The target is a head decoration protein.

Target sequence: MSSRQDFAPKLVGTTGQVTFEFLGELAVGETISTEVVTAAVYSGTDAAPSALIDGAAASSGTQVTQALTGGEEGVIYKLTCTITTSAGNTLVKTGFLAVIPDLP

Starting binder sequence: SKRRYAIYASKDGNELLLEFAGNILQLIATDMDEKIIEQVLELLPDLLKNFSEERLEKFFERAVEMFRENGIEDVEYEEEED

All structures and binding effects described here come from prediction rather than measurement.

The N23K variant is predicted to bind the target far worse than the starting design, which remains the baseline. Binder loop residue Asn23 makes a backbone hydrogen bond with target Ile100 and also hydrogen-bonds to target Asp102. With lysine, the binder cannot be reliably placed. An opposite charge might seem to suit the aspartate, but the short amide probably fits this loop better.

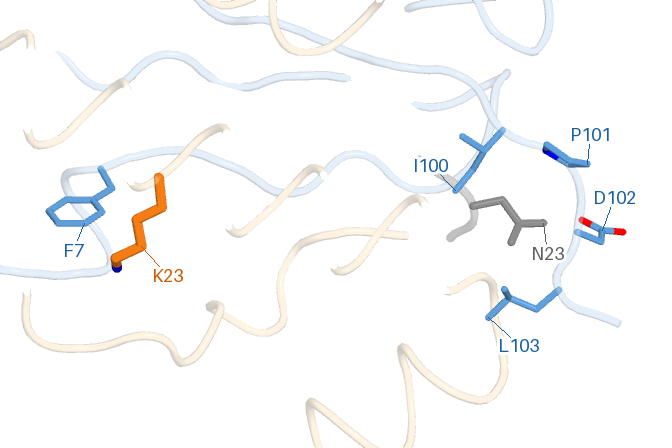
N23K overlaid on the earlier pose near target Ile100 and Asp102, with the old side chain gray, the new one orange and target residues blue. These views use one predicted model apiece and draw its polar contacts as dashes; the text goes by what most predictions agree on, which may be fewer bonds.

The E15I mutation spares predicted affinity and is not kept. Glu15, on the binder's second strand, rests against target Phe7, whereas isoleucine makes no lasting contact. That contact appears dispensable.

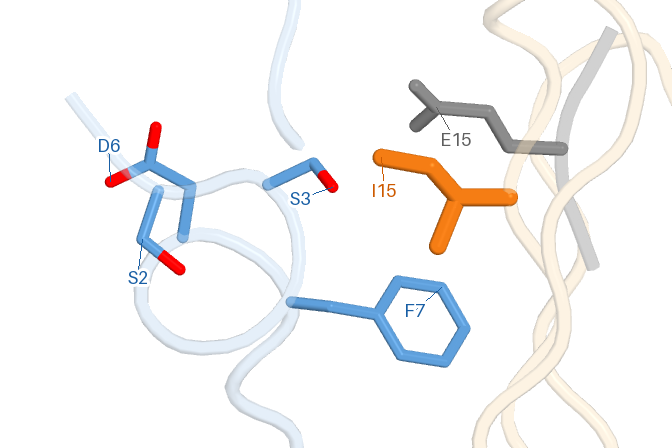
E15I with target Asp6 and Phe7.

For E15S+I24T+L41I+L44M, the computed verdict is strongly destabilizing for binding, and the baseline stands. Besides changing position 15, this design alters the binder's hydrophobic face: Ile24 meets target Leu11, Leu97 and Val99, Leu41 meets target Tyr42 and Phe96, and Leu44 meets target Ile76. No dependable complex emerges. Polar threonine may suit its greasy surroundings poorly, but no mutation can be blamed individually.

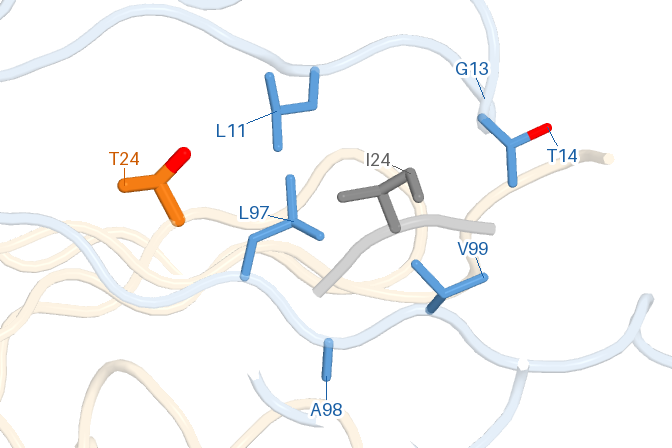
I24T overlaid on the earlier pose near target Leu11, Leu97 and Val99.

E76D leaves the binder's predicted hold about as it was and is set aside. Glu76, on the binder's fourth strand, has no consistent partner, and aspartate only grazes target Arg4. Binder Thr30 stops packing against target Lys93, with no evident net cost.

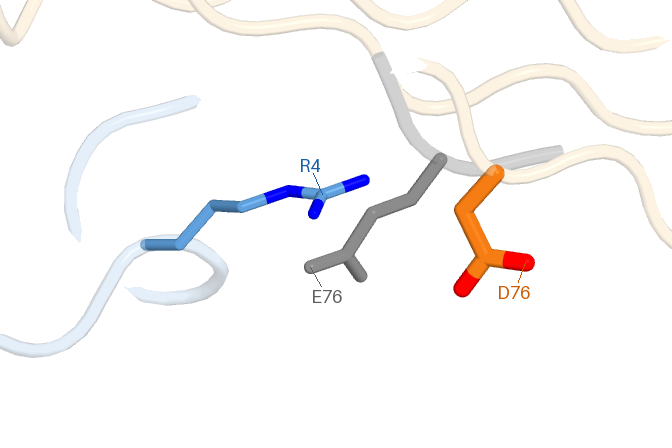
E76D with target Arg4.

E19D is predicted to be worse than the baseline and is dropped. Glu19, on the binder's second strand, brushes target Pro9 and Lys10; with aspartate, the binder's placement becomes uncertain. Holding the charge closer to the backbone may be unfavorable, and aspartate is a poor strand former.

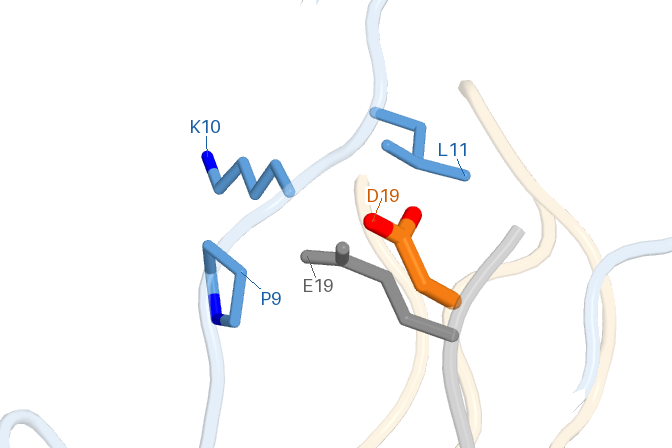
E19D overlaid on the earlier pose near target Pro9 and Lys10.

The E19Y variant is predicted to bind better and becomes the baseline. Tyrosine lies against target Gly13 and Thr14, plausibly because a broad ring can cover exposed loop backbone. The binder also shifts: its Gln26 gains a hydrogen bond to the backbone of target Gln17, and its Ile28 reaches target Val18. In exchange, binder Leu17 leaves target Phe7, and binder Thr30 loses its hydrogen bond to target Lys93. The benefit may come from the whole rearrangement.

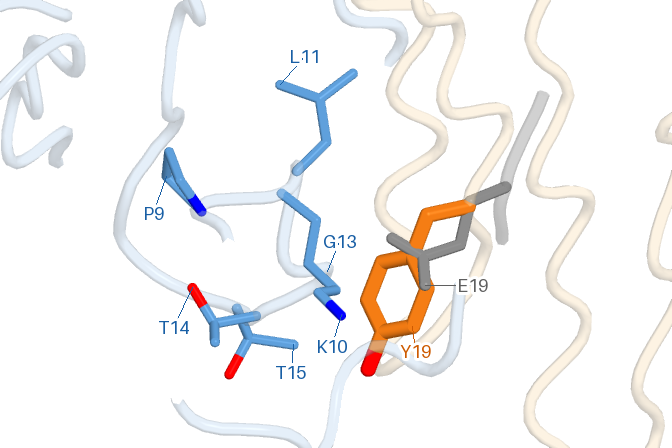
E19Y with target Pro9, Lys10, Gly13 and Thr14.

The E15P mutation severely compromises predicted affinity and is discarded. Binder Glu15 now rests on target Leu11, and proline leaves the pose unresolved. Since isoleucine was tolerated earlier, the likelier problem is proline's constrained backbone distorting the strand.

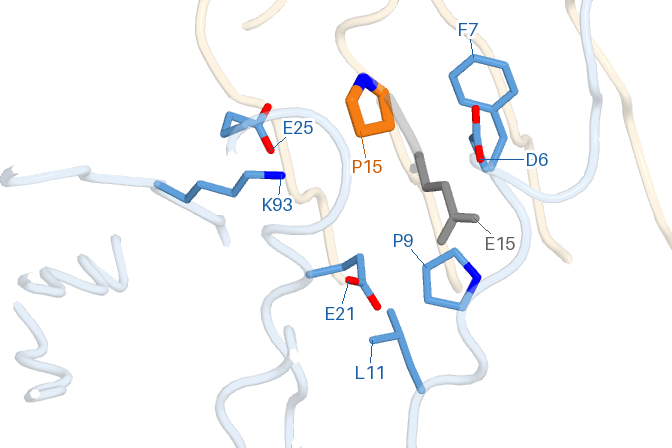
E15P with target Phe7, Pro9 and Leu11.

N14Y+Y19N+L27K+F51L is computed to be highly destabilizing for binding and is rejected. Binder Asn14 has no regular partner, but Tyr19 covers target Gly13 and Thr14, Leu27 pairs its backbone with target Phe96, and Phe51 contacts target Ile100 and Leu103. The variant has no credible docking. Removing rings and adding charge to the pairing strand could both contribute, but their effects cannot be separated.

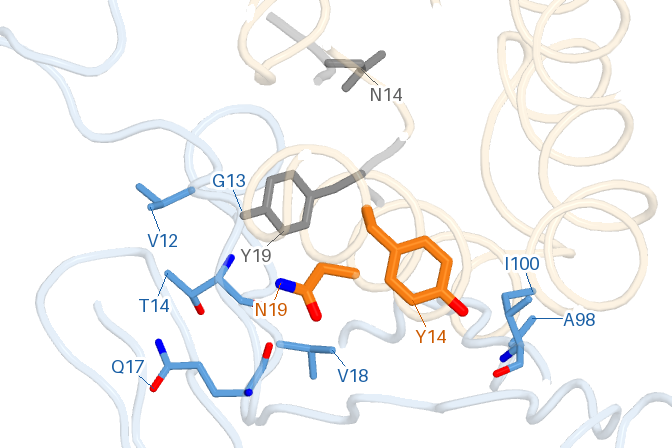
Y19N and N14Y overlaid on the earlier pose near target Gly13, Thr14 and Gln17.

L44P greatly loosens the predicted hold, so the baseline is unchanged. Leu44 extends from the binder's first helix onto target Ile76, and the proline variant finds no reliable position. Proline both shortens this hydrophobic side chain and probably disturbs the helix carrying it.

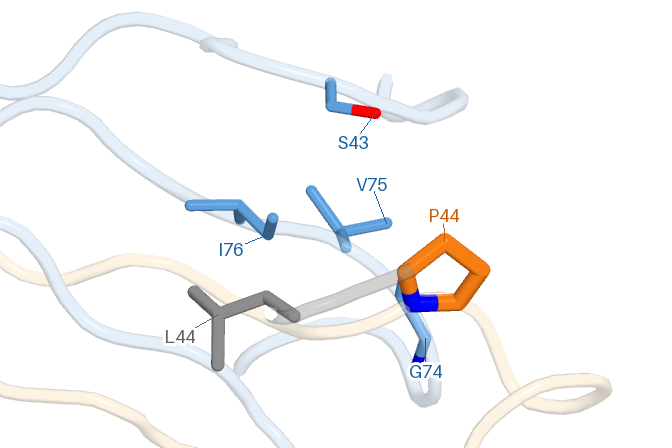
L44P overlaid on the earlier pose near target Ile76.

For Q26L, the prediction is far worse, and the mutation is dropped. Gln26, on the binder's third strand, hydrogen-bonds to the backbone of target Thr14 and Gln17. Leucine's side chain cannot make such bonds, which may explain why the complex is no longer well defined.

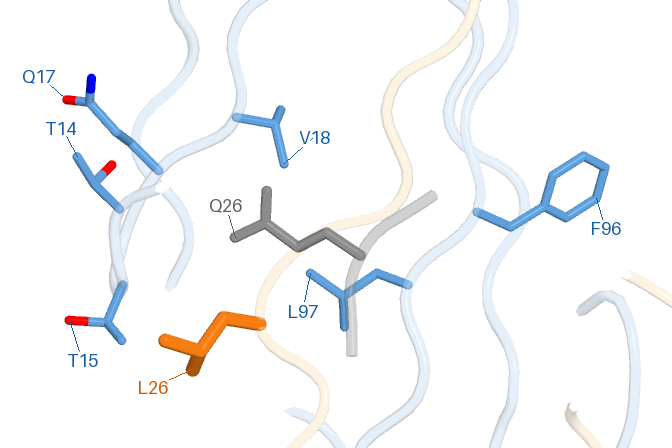
Q26L overlaid on the earlier pose near target Thr14 and Gln17.

The F51R variant is expected to bind better and becomes the baseline. In a binder loop, Phe51 contacts target Ile100 and Leu103. Arginine preserves those contacts, extends along target Pro101 and Asp102, hydrogen-bonds to the Pro101 backbone and forms a salt bridge with Asp102. Its long stem and charged tip seem well matched to this greasy yet acidic tail. Elsewhere, binder Leu48 gains contact with target Gly74, while binder Tyr19 leaves target Gly13 and binder Asn23 loses its bond to Asp102.

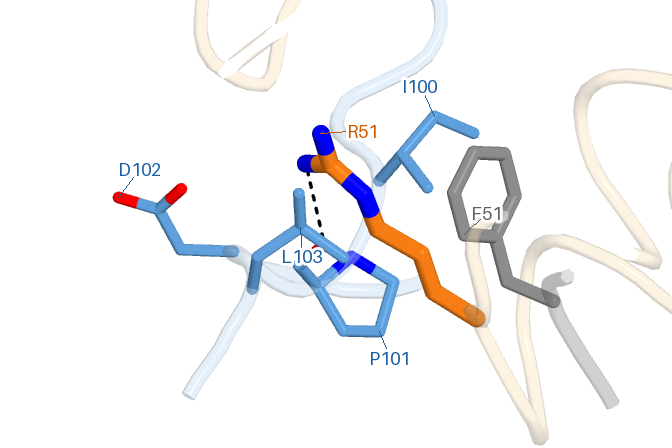
F51R with target Ile100, Pro101, Asp102 and Leu103.

The R51Y mutation reduces predicted affinity, so arginine stays. Tyrosine, like phenylalanine, touches target Ile100 and Leu103 but forfeits the polar bonds to target Pro101 and Asp102. Binder Lys2 also loses a salt bridge with Asp102, although binder Leu25 gains contact with Ile100. The comparison suggests that polar interactions give arginine its advantage over the rings.

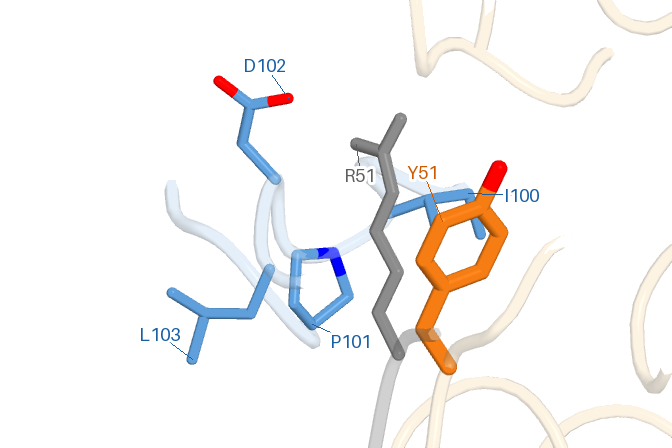
R51Y with target Ile100, Pro101, Asp102 and Leu103.

E15R receives a computed verdict of strongly destabilizing for binding and is not adopted. Binder Glu15 has no persistent contact in this baseline, and arginine merely skims target Glu21. These contacts do not explain the loss.

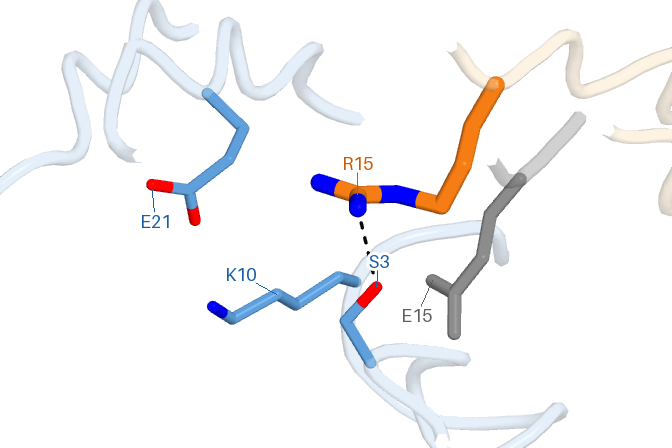
E15R with target Ser3, Lys10 and Glu21.

L25F leaves the modelled hold much looser and is discarded. Leu25, on the binder's third strand, pairs its backbone with target Ala98 and also nestles against it. With phenylalanine, no clear binding arrangement is found, perhaps because the ring is too bulky for the strands to meet.

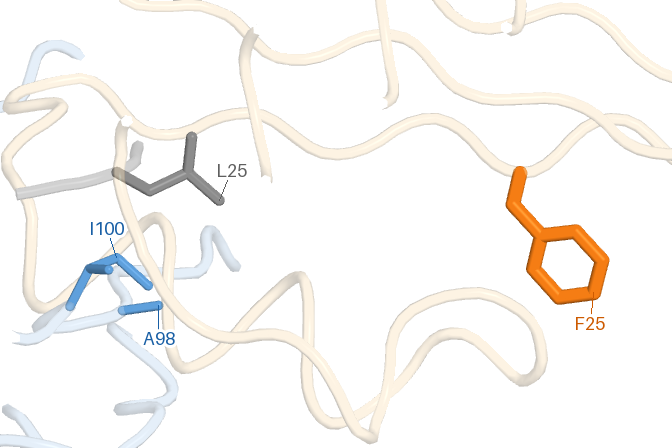
L25F overlaid on the earlier pose near target Ala98 and Ile100.

P45K is predicted to be better and is carried forward. Pro45, in the binder's first helix, makes no sustained contact, and lysine only brushes target Tyr42, Ser43 and Ile76. The gain may be indirect, with removal of proline letting the helix settle. Binder Leu44 reaches target Ala98, binder Leu25 meets target Ile100, and binder Asn23 regains its bond to target Asp102. Binder Ile28 and Arg51 give up contact with target Val18 and Leu103, respectively.

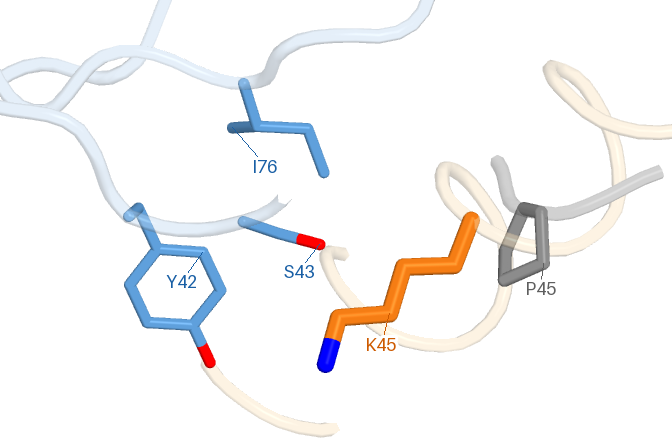
P45K with target Tyr42, Ser43 and Ile76.

The A29P variant is predicted to bind far worse and is dropped. Ala29, on the binder's third strand, makes a backbone hydrogen bond with target Thr94, and the variant cannot be docked with confidence. Proline lacks an amide hydrogen and may upset the end of the strand pairing, at least with these neighboring residues.

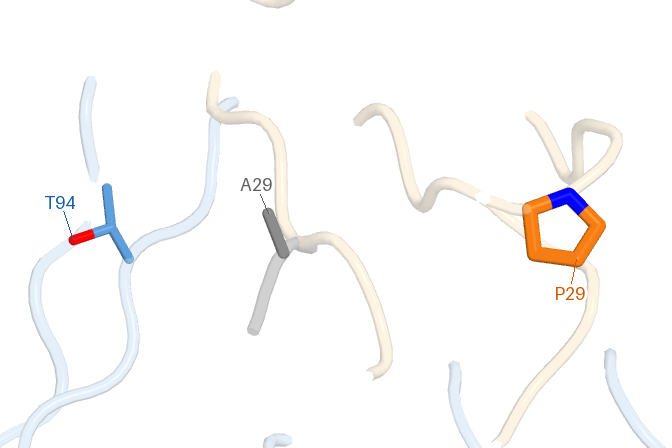
A29P overlaid on the earlier pose near target Thr94.

The Q39E mutation sharply lowers predicted affinity and is rejected. Neither side chain at this position in the binder's first helix engages the target consistently. Nevertheless, the pose moves, and binder Tyr8, Gln26 and Thr30 lose packing against target Phe7, Leu97 and Lys93, respectively. Why the added charge causes this is unclear.

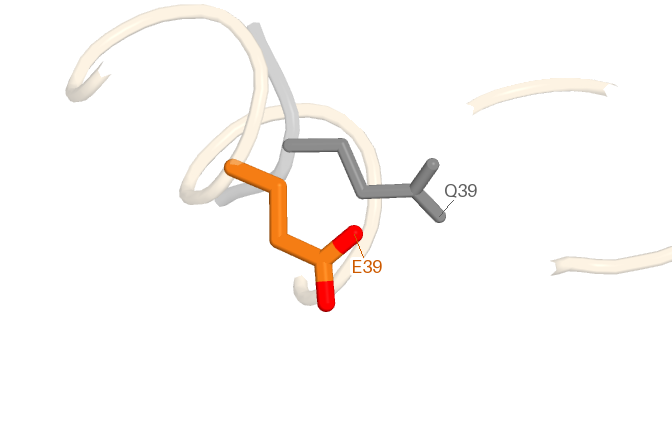
Q39E, with no target residue near enough to be drawn.

For I7F+G22Y+N23M+E79N, the computed verdict is severely destabilizing for binding, and the baseline stands. Binder Ile7 and Gly22 lightly touch target Phe7 and Thr15, respectively, Asn23 bonds to target Ile100 and Asp102, and Glu79 has no fixed partner. The variant's placement is unreliable. Crowding the loop and removing its amide are plausible causes, consistent with N23K, but neither is isolated here.

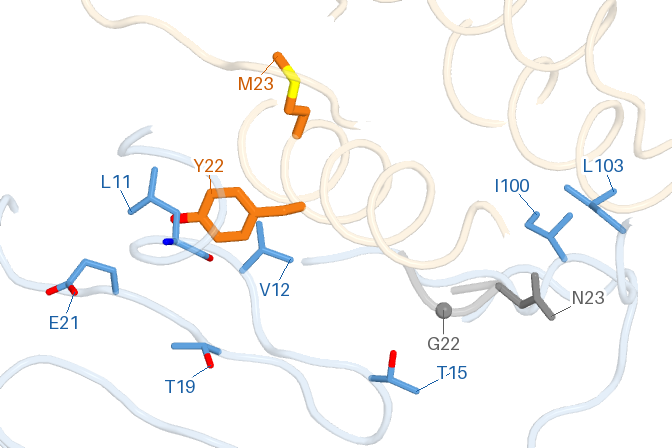
G22Y and N23M overlaid on the earlier pose near target Thr15 and Ile100.

A9V+I28M+A29P+D31G tightens the predicted hold and becomes the baseline. Binder Met28 keeps isoleucine's contact with target Phe20 and adds target Gly95. Binder Pro29 gives up the backbone bond to target Thr94, only grazing it and Gly95. Binder positions 9 and 31 make no lasting contact before or after. Binder Gln26, Thr30 and Ile37 lose packing against target Leu97, Lys93 and Phe96, respectively. A29P alone was strongly unfavorable, so its companions appear to change its effect. Flexible methionine and glycine may accommodate the proline, but no single mutation can take the credit.

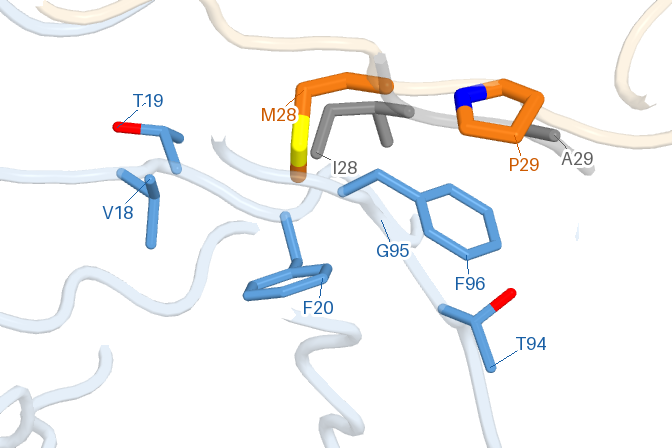
I28M and A29P with target Phe20, Thr94 and Gly95.

The best design combines A9V+E19Y+I28M+A29P+D31G+P45K+F51R. It is predicted to bind far better than the start, with a confidently modelled interface.

Final binder sequence: SKRRYAIYVSKDGNELLLYFAGNILQLMPTGMDEKIIEQVLELLKDLLKNRSEERLEKFFERAVEMFRENGIEDVEYEEEED

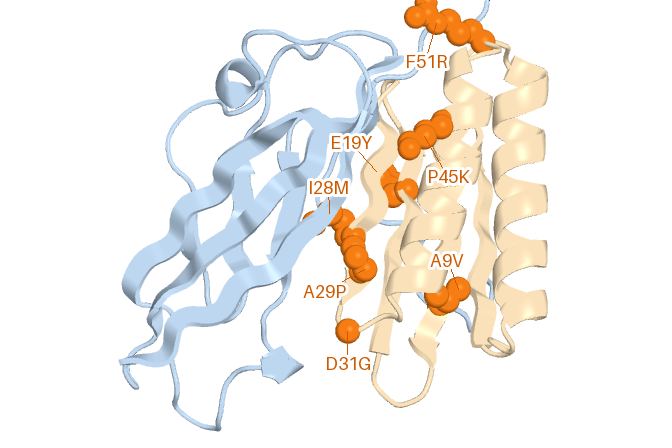
The final complex, with the target pale blue, the binder pale orange and side chains that differ from the start as orange spheres.

The predictions favor a binder that pairs its backbone with the target's last strand: binder Asn23, Leu25 and Leu27 with target Ile100, Ala98 and Phe96. Side chains here are best kept polar where they hydrogen-bond, with Asn23 facing target Asp102 and Gln26 facing the target Gln17 backbone. Moderately sized hydrophobic residues suit the rest, with binder Ile24 against target Leu97 and Val99, Leu25 against Ile100, and Met28 against Phe20 and Gly95. Binder helix residues Leu41, Leu44 and Leu48 cover the neighboring target patch of Tyr42, Ile76, Phe96 and Ile100.

Around this core, the predictions prefer tyrosine to an acid at binder position 19, lysine to proline at 45, and arginine to a ring at 51. The final model, however, retains neither Tyr19's loop packing nor Arg51's salt bridge, and Arg51 simply rests on target Pro101. The predictions disfavor lysine at binder position 23, phenylalanine at 25, leucine at 26, arginine at 15, glutamate at 39, and proline at 15 or 44. Proline at 29 is favored only together with its accompanying mutations.